Point mutations in a minibinder against UPF0248 protein EF808_06915

The target was the archaeal UPF0248 protein EF808_06915.

Target sequence: MRAREMLNKLKWHPDYEARRYTVVYLHRGAPRNERAIAFEDIDELCTSDFRIVREDGIESYIPYHRVLRIEGPDGKVVWRKRPPPTT

Starting minibinder: QLSKQEIVNIMIPEDAEEDRIANIISGFLDVAEPLTAEGKDYDLPGRTMSLKEFEEFNILLLEKLKERAPKSPLVKRLERFIEKIKKINQ

Here is the predicted structure of the unmutated complex.
Amino acid sequence: MRAREMLNKLKWHPDYEARRYTVVYLHRGAPRNERAIAFEDIDELCTSDFRIVREDGIESYIPYHRVLRIEGPDGKVVWRKRPPPTT
Amino acid sequence: QLSKQEIVNIMIPEDAEEDRIANIISGFLDVAEPLTAEGKDYDLPGRTMSLKEFEEFNILLLEKLKERAPKSPLVKRLERFIEKIKKINQ
């Protein structure tokens, strides 16, 4: 399952409560080059990226391929980016 | 409890452009189509719906989509989805 598909599942699937999920994505310069956001900070799921609104009101577009994992309640990983195939 | 029309209006904000509308509806259908094929009732945020109510909801959603983005390929996709729901409800 791709990241966009998982994010839409969290948003629309009746078994999931989206506000309980955290998205961790690659962000150079942050600790471990990672940044975590609550699902509720995602404003729009676009075709190739998703839009977030940060607490300072600045909008950013994050490509789906930068998503490393999605964490559920209690911090458990419910989705993880697959490693690229070994060449 | 929100009416079916109120849910449609929340899903498709009046200020949304066609690209945002397409992303919203395609994302919804990507989830709803497999669930409906399994025969499950579909609960939307703000309202639990029977499958007959879900048919009516999707007809309202189609009307809004035709109003806001009549040339979108999602029009035919949503029409086909409604026909599948109608077959289950027969």

All structures and outcomes described here are computational predictions, and none has been checked by experiment.

The first design made two mutations, R20M and S26Q, in helix 2 of the starting binder, which served as the reference. R20 had rested against target E44, close to the like charge of target R51, while S26 only grazed target R4. Predicted affinity fell sharply. No reliable pose emerged, so the cause is uncertain, but losing a positive charge beside the glutamate may have outweighed any relief from repulsion.

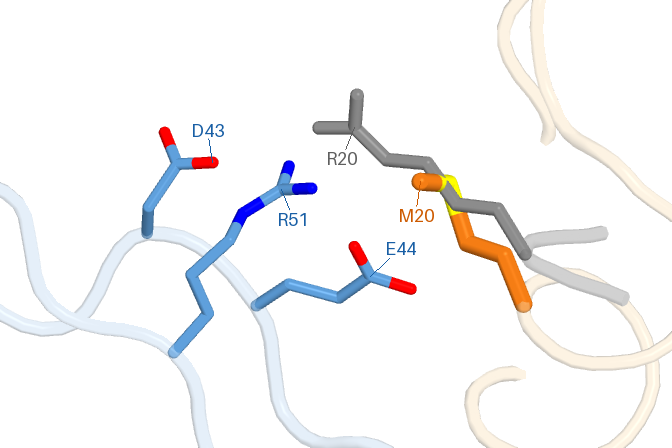
R20M near target D43, E44 and R51, with the old side chain in gray, the new one in orange and target residues in blue. These views use one predicted model apiece and draw its polar contacts as dashes; some don't hold up in repeat predictions, and the text doesn't count them.

Next came F28W in helix 2 with D43P in strand 1. Binder F28 had packed against target W12, and binder D43 had brushed target P14. With both mutations made, modelled recognition deteriorated badly, and the binder could not be placed with confidence. The larger ring might have crowded W12, or proline, which lacks an amide hydrogen, might have disturbed the strand.

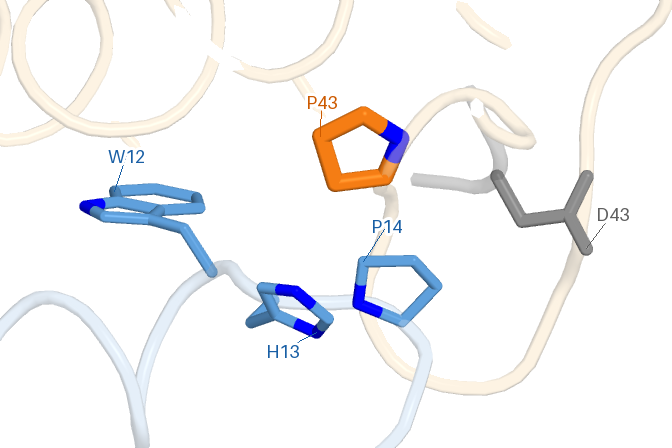
Binder mutation D43P with target W12, H13 and P14.

I24T, on its own, changed a helix 2 isoleucine that lay against target W12. This binder was predicted to engage the target less tightly than the reference. Its pose was uncertain. Threonine keeps the beta branch but is smaller and more polar, which in this background may have weakened the contact with the indole.

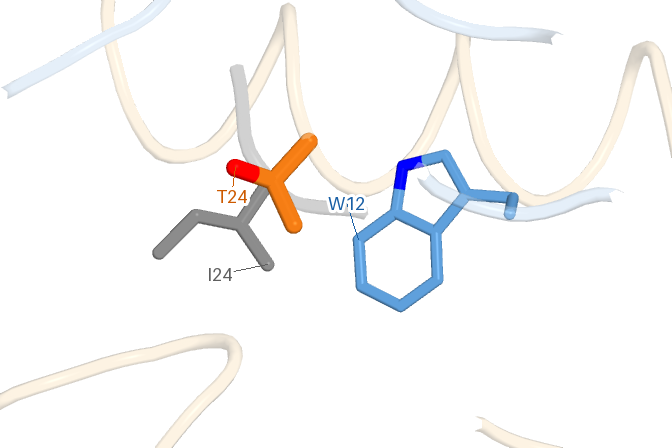
I24T beside target W12.

F28V was then combined with Y42R. F28 had touched target W12, while Y42, in strand 1, had hydrogen bonded to that residue's backbone and leaned on target P14. The pair amounted to a large downgrade in predicted binding and left no dependable pose. Two aromatic rings disappeared from one patch, and either loss could have been responsible.

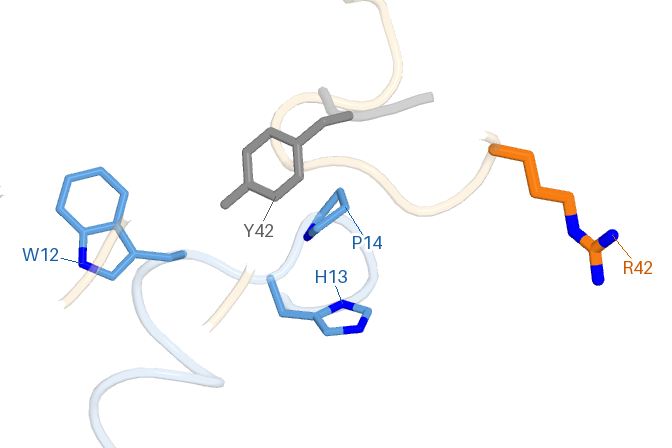
Y42R, with the variant laid onto the earlier design's pose, near target W12, H13 and P14.

G27A and D43Y enlarged two binder residues that had made only glancing contact, G27 in helix 2 with target N8 and W12, and D43 with target P14. Computed affinity dropped steeply, and the binding geometry was unresolved. Even a methyl group can obstruct a helix where glycine allows close approach, although the tyrosine could equally have been at fault.

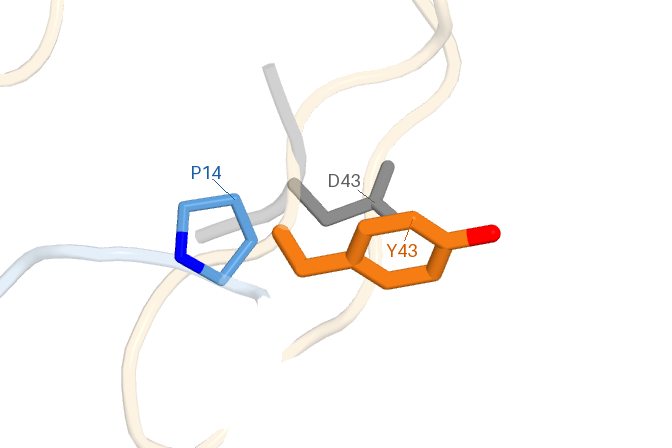
Binder mutation D43Y beside target P14.

R20W replaced only the helix 2 arginine that sat against target E44 and near target R51. Once it was made, predicted recognition became far worse. There was no trustworthy pose to inspect, but this time the loss belonged to position 20 alone. A rigid, neutral indole was probably a poor substitute for a flexible cation beside an acidic side chain.

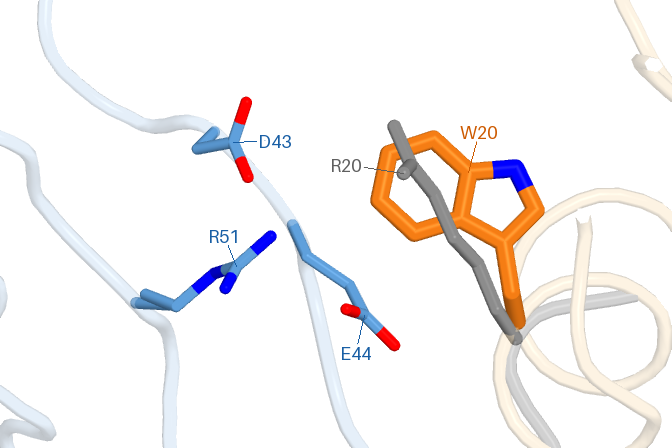
R20W, with the variant superimposed on the earlier design's pose, near target D43, E44 and R51.

Another design paired E17S with D43K. Binder E17, in a loop, had no persistent contact with the target, and binder D43 had just reached target P14. The resulting binder was expected to engage far more tightly than the reference, and it took over that role. S17 still made no steady contact, whereas K43 now packed against P14. Lysine's methylene chain plausibly suited the proline ring better than a short carboxylate did. The pair also made the binder less negative, and neither mutation can be given the credit alone.

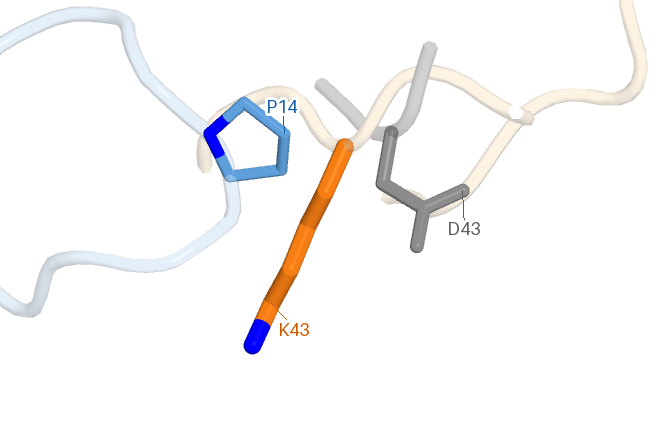
Binder mutation D43K beside target P14.

With E17S and D43K carried forward, I24T was tried again at the helix 2 contact with target W12. Here it was an upgrade to predicted binding, and the design became the reference. T24 lay against W12 as isoleucine had, so the contacts do not explain the gain. Since the same mutation had hurt the starting binder, its effect evidently depended on the surrounding sequence.

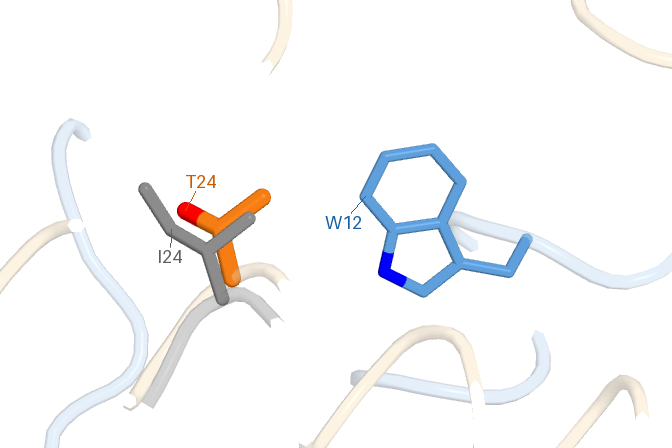
I24T and the neighbouring target residue W12.

F28L and K43L put leucine in place of the binder residues resting on target W12 and P14, respectively. Predicted affinity went down a long way. Both leucines kept those partners, but contacts changed elsewhere. Binder R20 lost the salt bridge and backbone hydrogen bond it made to target D43 in the reference, and binder N23 lost its hydrogen bond to target E44. Binder D19 gained packing and hydrogen bonds with target T47. This suggests that helix 2 shifted, and that the new contacts did not repay the lost ones.

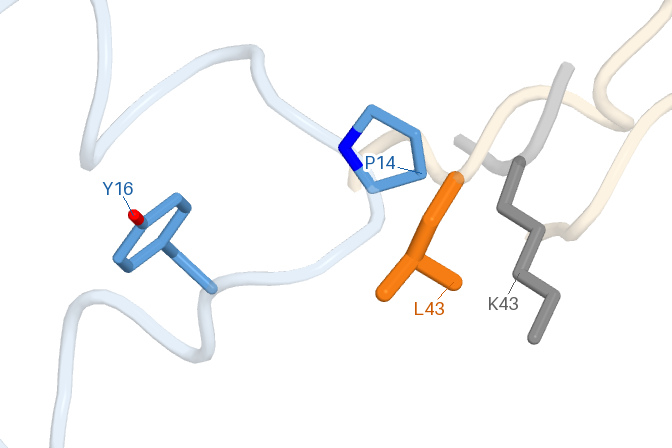
K43L with target P14 and Y16.

R20E reversed the charge of the arginine that bonded to target D43, lay along target E44 and sat near target R51. With this mutation, computed recognition deteriorated severely. E20 still touched E44 and formed a salt bridge with R51, but both bonds to D43 were gone. Complementing the two acidic residues apparently mattered more than pairing with the nearby arginine.

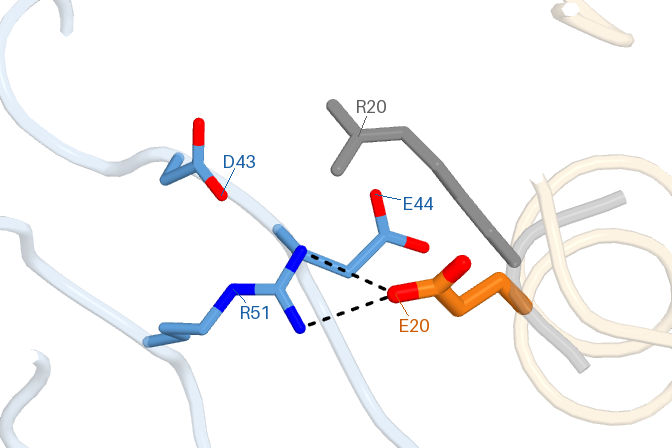
R20E among target D43, E44 and R51.

N23L and L35R altered two well-separated sites on helix 2. N23 had hydrogen bonded to target E44 and touched target C46, while L35 had covered target H13 and P14. This binder was modelled as engaging far less tightly than the reference, with no convincing pose. Leucine's side chain cannot supply the hydrogen bond, and arginine brings charge to a packing contact, so either could have done the damage.

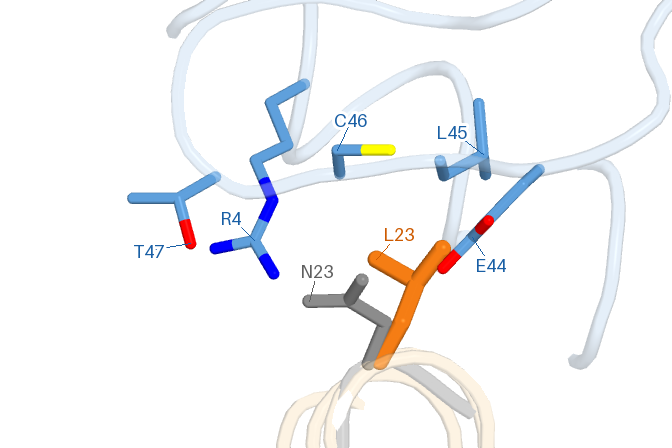
N23L, with the variant laid onto the earlier design's pose, near target R4, E44, L45, C46 and T47.

N23M changed that same asparagine, the partner of target E44 and C46, while leaving binder L35 alone. It was a major downgrade in expected binding, and the complex was again poorly defined. Methionine, like leucine, offers hydrophobic surface but no side-chain donor, so both results are consistent with a need for the hydrogen bond to E44.

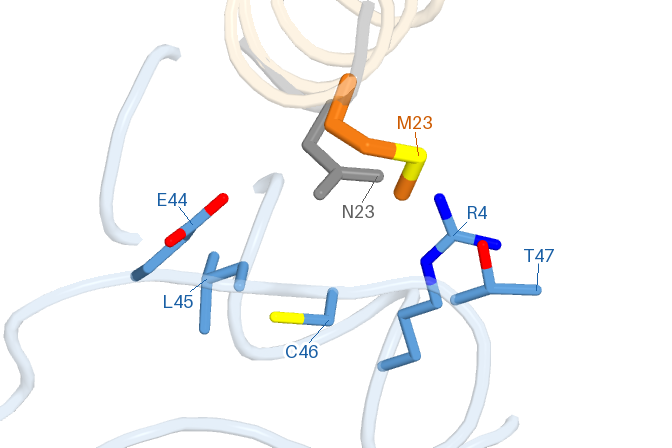
N23M with target R4, E44, L45, C46 and T47.

F28D placed an aspartate where the binder's phenyl ring had met target W12. Modelled affinity fell heavily, and no pose could be assigned with confidence. A short carboxylate is costly to strip of water and offers little surface to an indole, which probably made it a poor fit here.

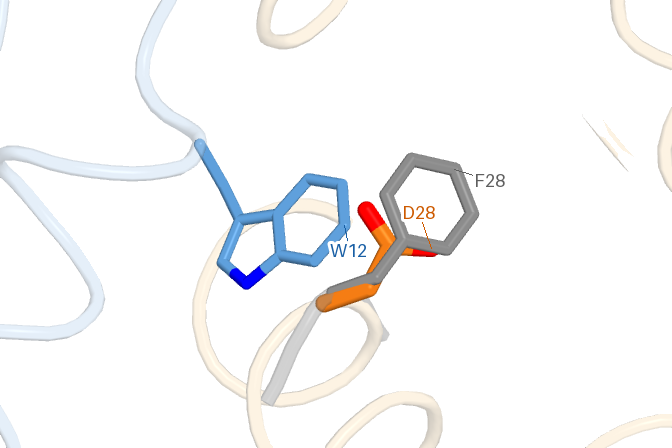
F28D beside target W12.

Y42L and K43A trimmed adjacent residues of the binder's strand 1. Both had packed against target P14, and Y42 had also hydrogen bonded to the backbone of target W12. When the two were changed together, predicted recognition worsened greatly. The new contacts could not be read reliably, but the shorter side chains presumably left P14 less covered, and leucine has no hydroxyl to offer the backbone.

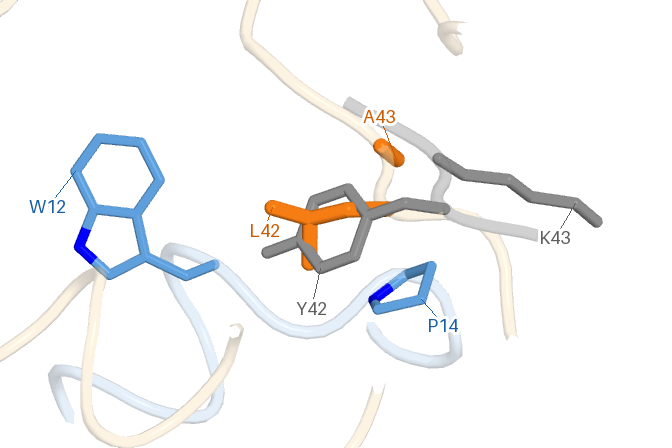
Y42L and K43A with target W12 and P14.

D19K reversed a charge early in helix 2, where the aspartate had only skimmed target E44. The binder bearing it was predicted to engage about as tightly as the reference, and the mutation was not kept. K19 made the same marginal contact and no salt bridge, so the position was probably too peripheral for its charge to count.

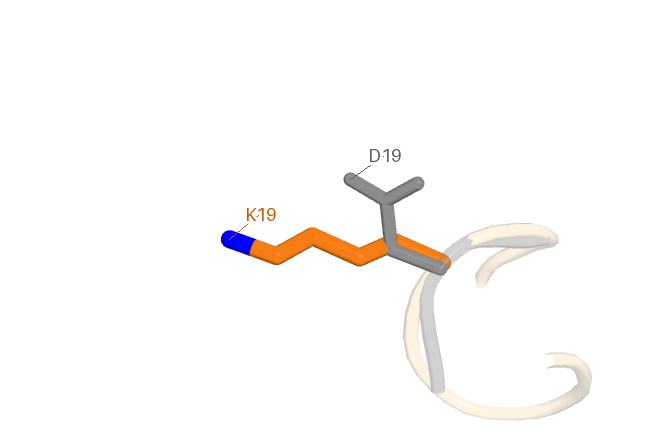
D19K, with no target residue close enough to be drawn.

F28Y added a hydroxyl to the helix 2 ring lying against target W12. It was essentially neutral for predicted binding, and the reference kept its phenylalanine. Y28 still packed against W12. Retaining the six-membered aromatic ring likely preserved the fit, with the hydroxyl tolerated but finding no partner on the target.

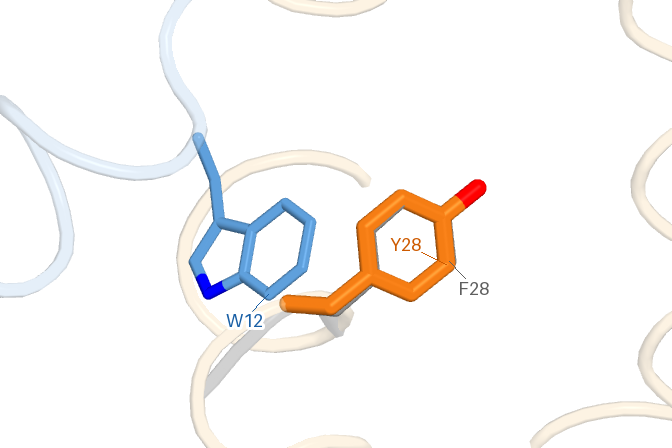
F28Y beside target W12.

M11V in helix 1 came together with G27H in helix 2. M11 had packed against target W12, and G27 had lightly touched target N8 and W12. Expected affinity went down markedly, with no credible pose. Valine may have been too short to reach the tryptophan, or histidine too bulky for the space over the glycine. Both designs that replaced G27 fared badly, but each carried a second mutation.

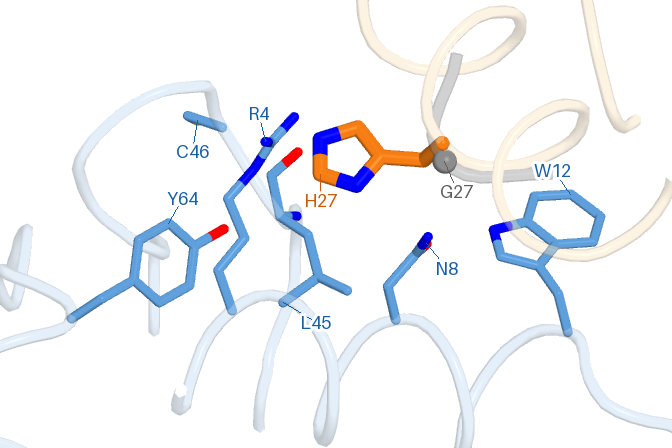
G27H among target R4, N8, W12, L45, C46 and Y64.

F28T and Y42V put small, beta-branched residues in place of the binder rings that met target W12 and P14, including the tyrosine bonded to the W12 backbone. With these in place, modelled recognition deteriorated drastically, and the binder's position was uncertain. As with F28V and Y42R, removing both rings probably stripped away important packing, though their contributions cannot be separated.

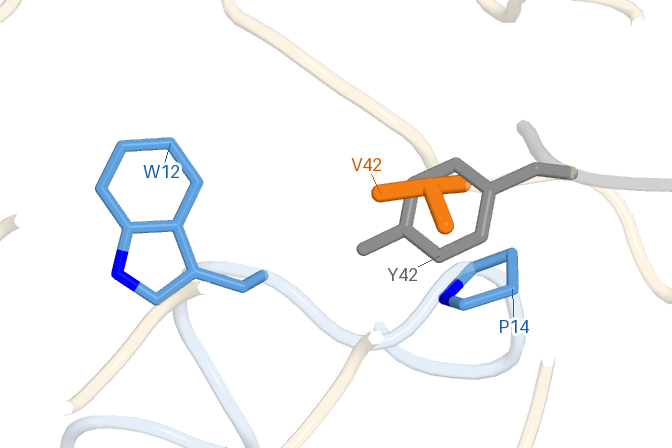
Y42V with target W12 and P14.

P45F changed a loop proline just beyond the binder's strand 1, which had made only slight contact with target K11. This binder was predicted to engage more tightly than the reference and replaced it. F45 packed against target W12, while binder L35 lost its contact with target P14. Enclosing the tryptophan with another ring seems to have been worth that loss, and removing proline may also have let the loop adjust.

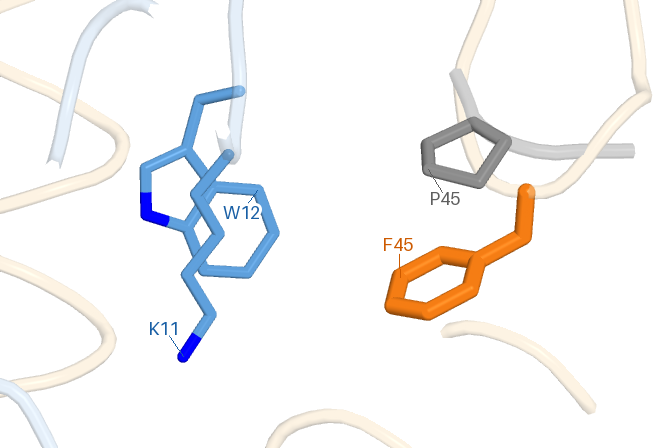
P45F with target K11 and W12.

The best design overall therefore carried E17S, I24T, D43K and P45F. It had a confidently modelled interface and ranked far above the starting binder in predicted binding.

Final sequence: QLSKQEIVNIMIPEDASEDRIANTISGFLDVAEPLTAEGKDYKLFGRTMSLKEFEEFNILLLEKLKERAPKSPLVKRLERFIEKIKKINQ

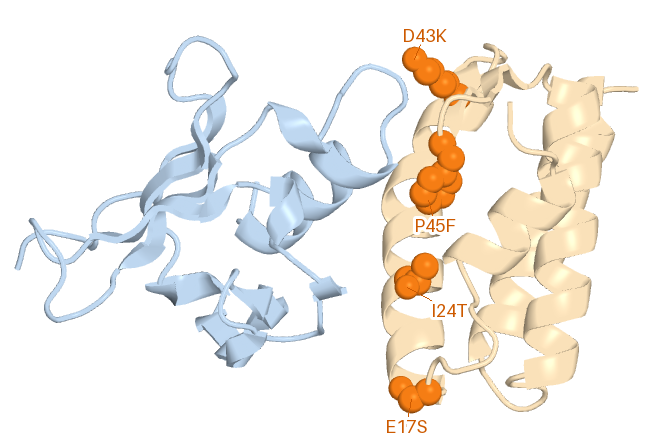
The whole final complex, with the target in pale blue, the binder in pale orange and the side chains that differ from the start as orange spheres.

The predictions favor a binder that surrounds target W12 with largely nonpolar surface, supplied here by binder M11, T24, F28, V31, L44 and F45. Phenylalanine or tyrosine suited position 28, phenylalanine outdid proline at 45, and threonine helped at 24 only once E17S and D43K were present. Next to this cluster, the favored arrangement had binder L35 against target H13, Y42 bonded to the W12 backbone, and both Y42 and K43 against target P14.

At the acidic patch, the predictions favor arginine at binder position 20, pairing with target D43 and E44 despite the nearby R51, and a hydrogen-bonding asparagine at 23 for target E44. They argue against an acidic or bulky neutral residue at 20, a hydrophobic one at 23 and a carboxylate at 28. More tentatively, because those mutations came in pairs, they also discourage enlarging binder G27, shortening M11, putting a charge at 35, or giving up the aromatic ring at 42.